The surface that this binder covered on 2-dehydro-3-deoxy-phosphogluconate aldolase from Pseudomonadota was mostly helical, with exposed isoleucine and leucine side chains lying among polar and charged ones. The binder was a 73-residue minibinder, and each variant was compared with the working design, meaning the best one up to that point. All structures and binding effects described here were computed, and none was measured.

Target sequence: MTGKHHGNDVWNLWLERAKPLIPVMVIDDITDAIPMAQALVAGGVRLLEVTLRTSCALDAIRLIRQTVPDAIVGAGTVTSAAQLQAAVEQGAEFIVSPGISAELLQAAASWGGPYLPGVATASEVMQARTAGFRHQKFFPAAVAGGEAMLKALQGPFYDVKFCPTGGIGQDNYQDYLTLDNVFAVGGSWLTPAELVAAKNWPAITTLAIAG

Starting binder: SIKRPVSPAQAAKNAAAVEALKATARRLAGGDEAEYRKAERVLERRQRDGHSSILKVLLALPDDQLLTFFRNS

Structure prediction before any mutation:
Amino acid sequence: MTGKHHGNDVWNLWLERAKPLIPVMVIDDITDAIPMAQALVAGGVRLLEVTLRTSCALDAIRLIRQTVPDAIVGAGTVTSAAQLQAAVEQGAEFIVSPGISAELLQAAASWGGPYLPGVATASEVMQARTAGFRHQKFFPAAVAGGEAMLKALQGPFYDVKFCPTGGIGQDNYQDYLTLDNVFAVGGSWLTPAELVAAKNWPAITTLAIAG
Amino acid sequence: SIKRPVSPAQAAKNAAAVEALKATARRLAGGDEAEYRKAERVLERRQRDGHSSILKVLLALPDDQLLTFFRNS
């Protein structure tokens, strides 16, 4: 790479038409993939992070990418170059990791698509920024210092925008969105396990509309 | 594409699913041979790569979603 900002314009473009909320989705029943994505999109929540924690996650990404065109589906909990490659091959439009490694930063830079490296400290922010990533996941947000940490990072890293994730829900996500260096907020409150188990997709759409 | 190993029993189920989906794809194509052949290639790739869960979901899709899947592949 020539020092260009990997995927940075894409995040801004997507947020012109998508709510700044990135649900972190655990899909352990493949038959939930399409209706869950449709329910979120129907409420304007289009940036969908499907975690690789379950055995059907890659198939879920493929199904959503191929059947829900208004969704922007990405893969979360990506911790290796091999996982990044597998997710991209299944049609993931963005990649999210809970942390960083030299291997993963290099793989994401070589891929050239939108990647959110997970960071919790200034040194990690510096490493990810040096690798070309100006949009980053701040994780785990609440325990790593929350809003106070994000405010402290603003001056030294004026050109980095964060998606805080971890310990964020209905009661506090808007507080994070008021910060100048926050572009979106991640969390799981839009897909509560109880509603997913009940297949209550209209209730999930209601949550997405309210967000 | 990600390749997954499948048992002989699962391979038989996948083959039956692909044949059923091909019949549906031909009906949806309505005589458009190019559209049918695209769906055929998509289905054969899923079978070759052992994507059993995807094939199972496709069998249950309404016509409009199935057609969207073929066209976005």

In the starting model, S53, I54 and V57 of binder helix 3 lay across target I30, D59, R62 and L63. Binder helix 4 ran beside target Q66 and T67, and the binder's N-terminal loop reached target D59, A86 and Q90.

The first variant, I2R+L61M, was strongly disfavored by the calculation. Both replacements fell in binder loops, where I2 had rested against target A86 and Q90, and L61 against target I34. The variant could not be placed reliably on the target, so its contacts were unknown. Arginine brought a charge to a packing position and methionine was more flexible than leucine, but either or both could have been responsible.

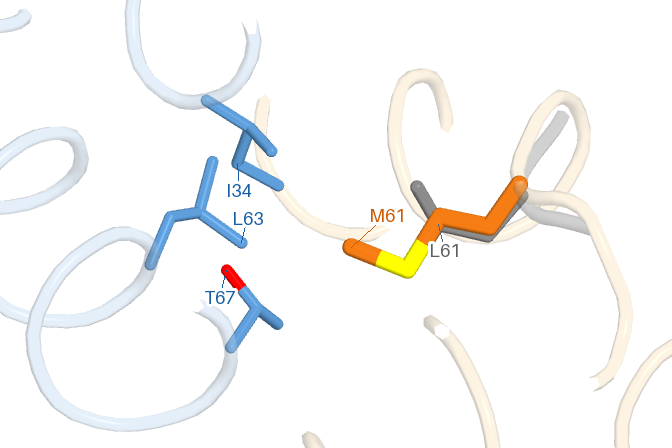
Binder replacement L61M near target I34, L63 and T67, with the old side chain in gray, the new one in orange and target residues in blue. The close-ups each come from a single predicted structure, whose polar contacts are dashed; only those that persist from model to model count as bonds in the text.

F69S was disfavored relative to the starting design. The phenylalanine, in binder helix 4, had lain against target L63, Q66 and T67. Serine was too small to cover the same area, so lost packing was a reasonable explanation, although the model gave no dependable arrangement in which to check it.

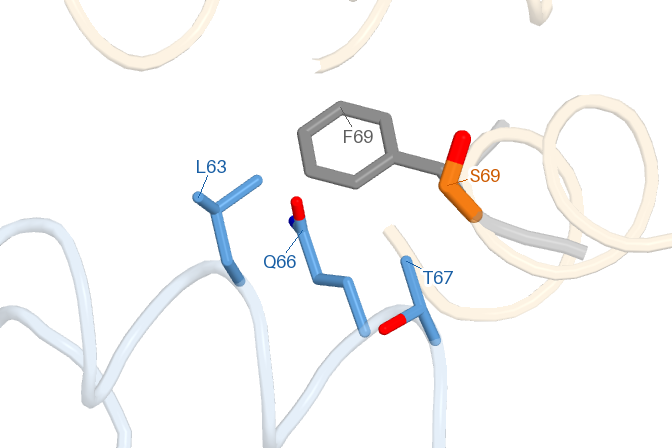
Binder replacement F69S with target L63, Q66 and T67.

The calculation also disfavored Q65G. Binder Q65, in helix 4, had formed a hydrogen bond to target Q38, and the variant had no clear binding geometry. Glycine removed the side chain and also tends to loosen helices, so the cost may have come from the backbone as much as from the missing bond.

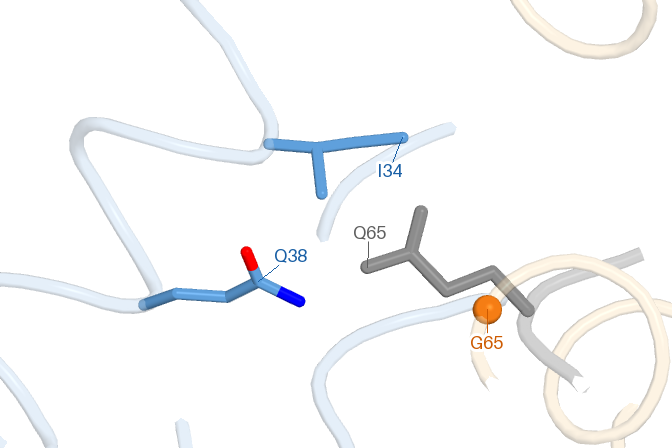
Binder replacement Q65G beside target I34 and Q38.

F69L came out strongly disfavored. Leucine kept a hydrophobic group where the binder's ring had met target L63, Q66 and T67, yet no convincing complex emerged. This suggested that the flat shape of phenylalanine mattered beyond its hydrophobicity. The contacts did not explain why leucine fared worse than serine.

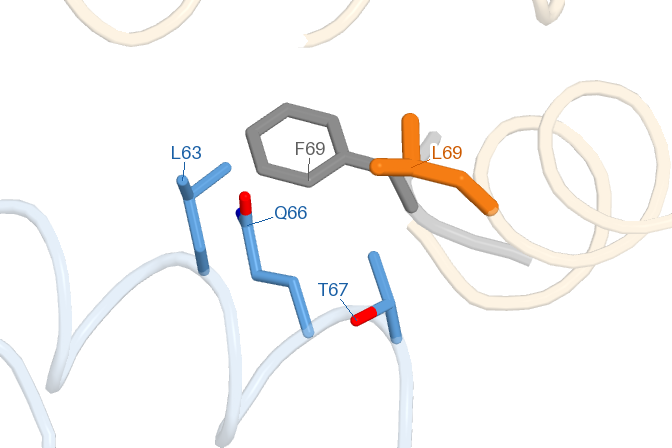
Binder replacement F69L with target L63, Q66 and T67.

With I54L, the design was disfavored by a wide margin. From binder helix 3, I54 had nestled against target D59, R62 and L63, whereas the placement of the leucine variant was uncertain. The two side chains have the same size but branch at different carbons, so the site probably depended on having bulk close to the binder's backbone.

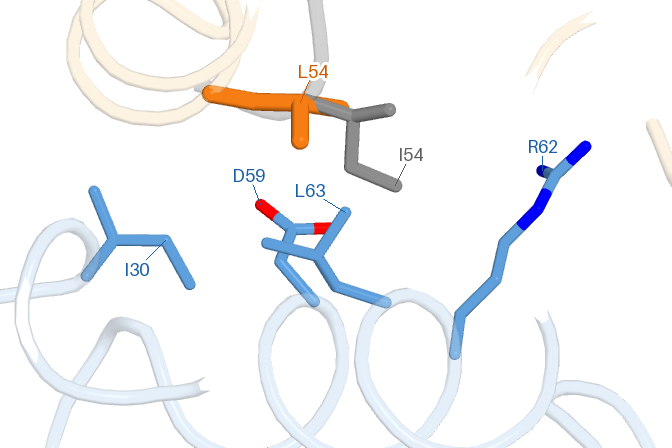
Binder replacement I54L among target I30, D59, R62 and L63.

L61P was heavily disfavored as well. The binder's leucine had reached from the loop between helices 3 and 4 to target I34, and no trustworthy contacts could be assigned to the proline. Its short ring restricts the backbone and lacks an amide hydrogen, so it may have both lost the contact and distorted the loop.

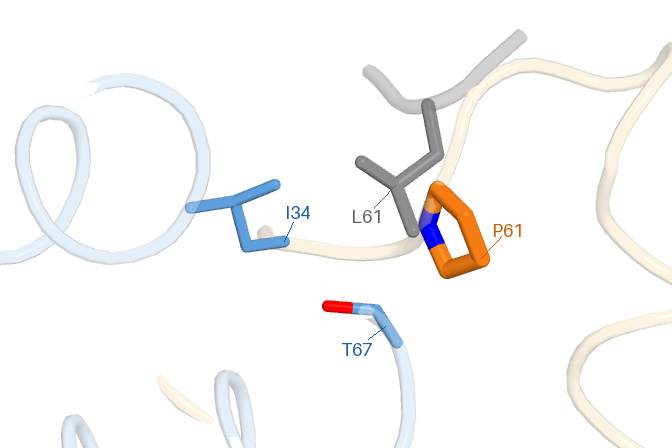
Binder replacement L61P, overlaid on the earlier design's pose, with target I34 and T67.

At the same position, the calculation strongly disfavored L61Y. Tyrosine offered ample surface to target I34, but the model did not settle on a bound arrangement. A long, rigid ring with a polar tip presumably fitted poorly in the space that leucine had filled. Together with the proline result, this pointed to a preference for leucine's particular size and shape.

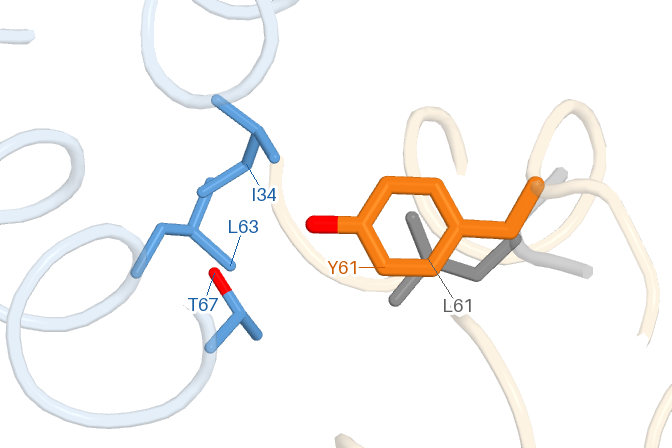
Binder replacement L61Y near target I34, L63 and T67.

S73R, at the binder's C-terminus, was disfavored. The serine had hydrogen-bonded to target Q66 through both its backbone and its side chain, while the arginine's position could not be established. A long cationic side chain may have been a poor substitute for a short hydroxyl, particularly with target R62 and R65 nearby. The starting sequence remained the working design.

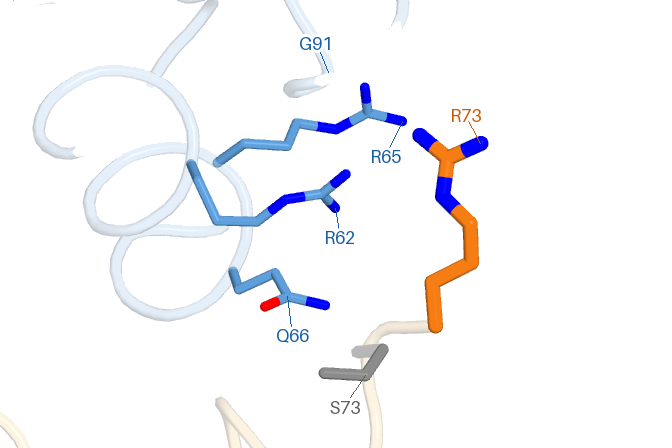
Binder replacement S73R with target R62, R65, Q66 and G91.

R4Y+R45E was favored by the calculation. In the binder's N-terminal loop, R4 had made a salt bridge with target D59, and the tyrosine packed against that residue instead. Position 45, in binder helix 2, had no persistent target contact before or after. Elsewhere, the hydrogen bond from binder Q65 to target Q38 disappeared, so it was evidently dispensable in this setting.

The gain could have come from the ring's packing, from reduced positive charge near an arginine-bearing surface, or from both, since neither replacement was tried alone. Both were carried into the working design.

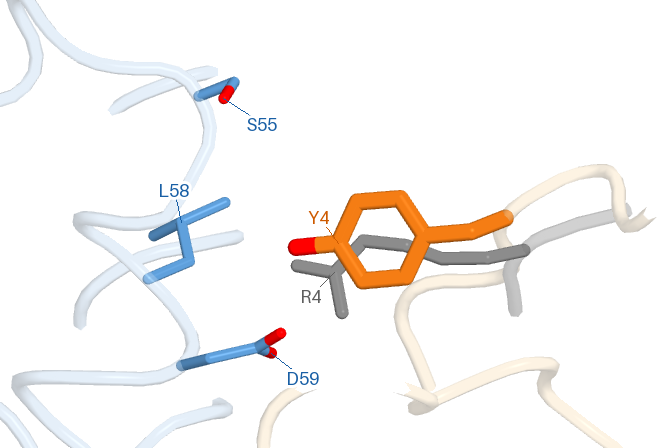
Binder replacement R4Y beside target S55, L58 and D59.

Against this new working design, F69H+N72S was strongly disfavored. In binder helix 4, F69 had covered target L63, Q66 and T67, while N72 had leaned on target Q66 and exchanged hydrogen bonds with it. No reliable interface was predicted for the variant. Histidine made the ring smaller and more polar, and serine shortened the reach toward the target backbone, but their effects could not be separated.

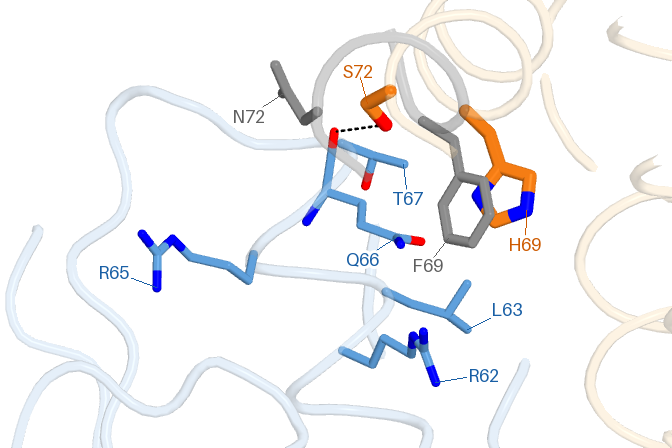
Binder replacements F69H+N72S with target R62, L63, R65, Q66 and T67.

V57Y was sharply disfavored. In the working design, this valine of binder helix 3 sat among target I30, T31 and L63. Tyrosine was probably too large for that space, though the modelled complex was too uncertain to show a specific clash.

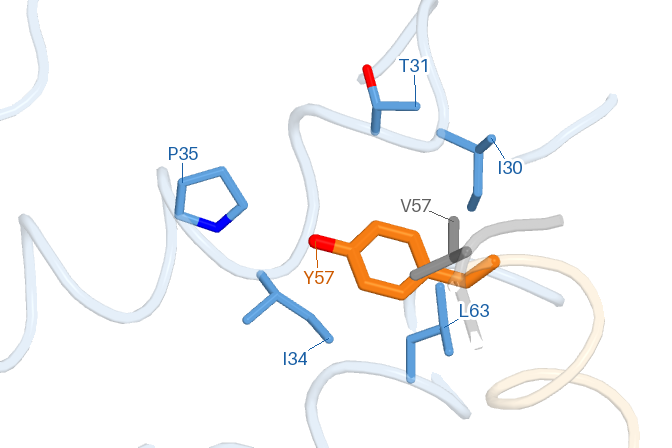
Binder replacement V57Y among target I30, T31, I34, P35 and L63.

The calculation favored S53A, which joined the working design. This residue of binder helix 3 lay against target I30 both before and after, so the gain involved no new partner. Alanine likely suited the hydrophobic isoleucine better than a hydroxyl did, and its greater tendency to form helices may also have helped.

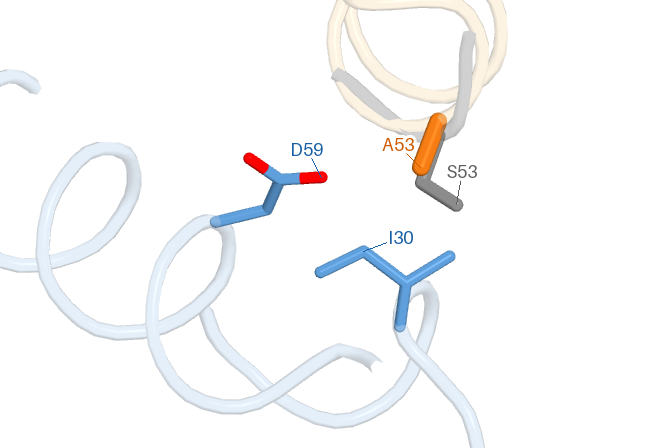
Binder replacement S53A with target I30 and D59.

V57T proved strongly disfavored. Threonine nearly matched the shape of the valine that had contacted target I30, T31 and L63, but the binder no longer took up a well-defined position. Exchanging a methyl for a hydroxyl probably carried a penalty for burying a polar group. With tyrosine also disfavored, the position appeared to need a side chain that was both compact and nonpolar.

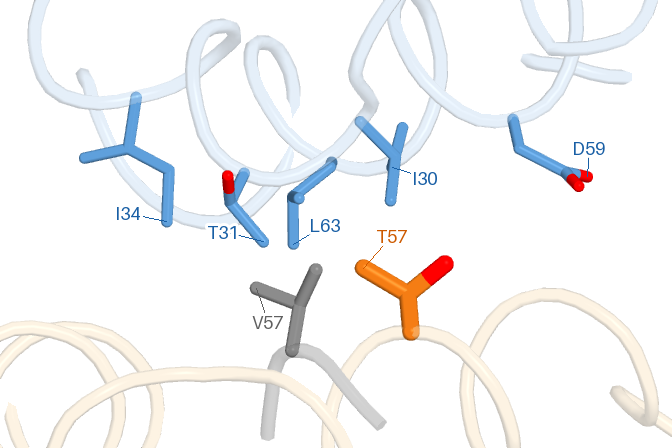
Binder replacement V57T among target I30, T31, I34, D59 and L63.

The pair K56L+N72E was disfavored by a large margin. K56, in binder helix 3, had only grazed target T31, whereas binder N72 had been closely engaged with target Q66. The new contacts could not be read with confidence. A glutamate side chain cannot donate a hydrogen bond to a backbone carbonyl as asparagine can, which offered one explanation, but a cost from K56L could not be excluded.

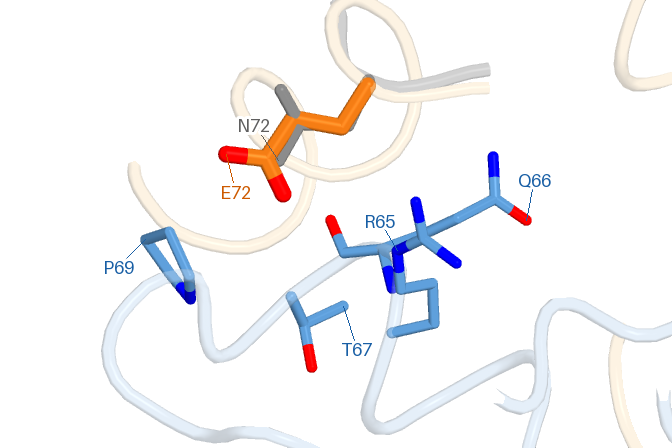
Binder replacement N72E, overlaid on the earlier design's pose, with target R65, Q66, T67 and P69.

R46L was strongly favored by the calculation and was carried forward. The arginine, in binder helix 2, had held its positive charge close to target R62, and the leucine merely brushed that residue. Meanwhile, binder E45 gained a salt bridge with target R62, and binder H51 gained a hydrogen bond to target D59.

The benefit therefore seemed to come less from leucine's own packing than from removing a repulsion and letting nearby residues engage. Binder E45, which had no lasting partner when it was introduced, found one only after its neighbor changed.

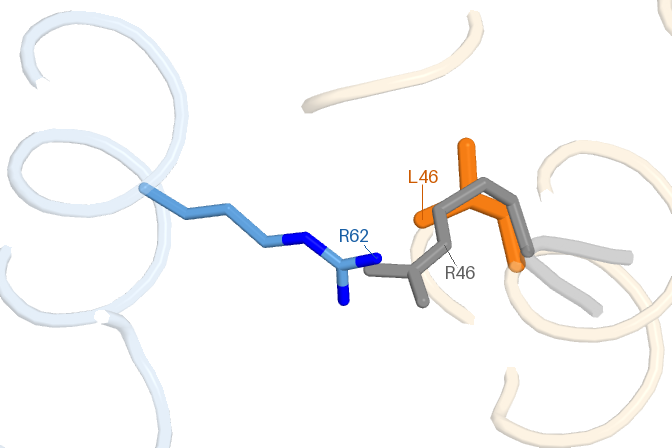
Binder replacement R46L beside target R62.

S1R was neither favored nor disfavored to any clear degree, and the working design kept its serine. The binder's first residue hydrogen-bonded to target E89 through its backbone in both versions, which probably explained why the side chain mattered little. The arginine added no salt bridge with that glutamate.

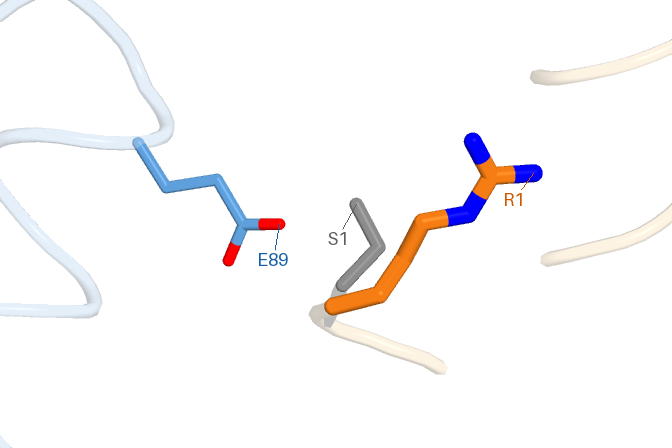
Binder replacement S1R beside target E89.

The best design overall carried R4Y+R45E+R46L+S53A. The calculation strongly favored it over the start, and its interface was predicted with confidence.

Final binder: SIKYPVSPAQAAKNAAAVEALKATARRLAGGDEAEYRKAERVLEELQRDGHSAILKVLLALPDDQLLTFFRNS

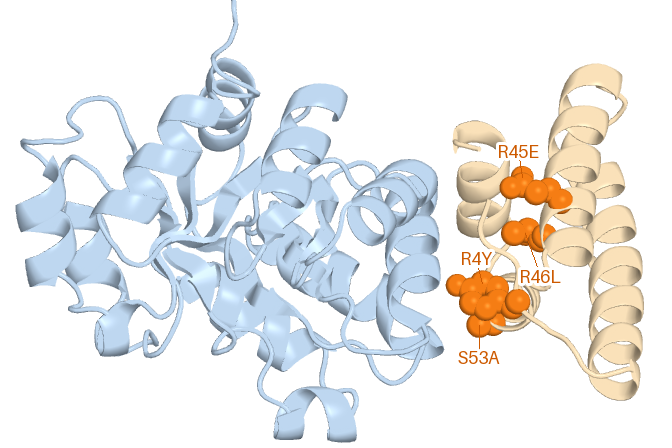
The whole final complex, with the target in pale blue, the binder in pale orange and the side chains that differ from the start as orange spheres.

On this target, the predictions favored closely fitted nonpolar side chains over target I30, I34 and L63. On the binder, that meant a small alanine at 53, the beta-branched I54 and V57, leucine at 61 and phenylalanine at 69. Around this core they favored binder N72 and S73 hydrogen-bonding to target Q66, binder T68 against target T67, and binder I2 against target L58, A86 and Q90, although not all of these were tested individually. At the charged edge, the preferred design met target D59 with hydrogen bonds from binder Y4 and H51, and met target R62 with an acidic residue at binder position 45 and an uncharged one at 46.

The things to avoid, according to the predictions, were positive charge near target R62, glycine at binder position 65, proline or tyrosine at 61, and extra bulk or polarity at 57. Even conservative-looking replacements in the binder's contact core, namely I54L, V57T and F69L, carried large costs in predicted binding.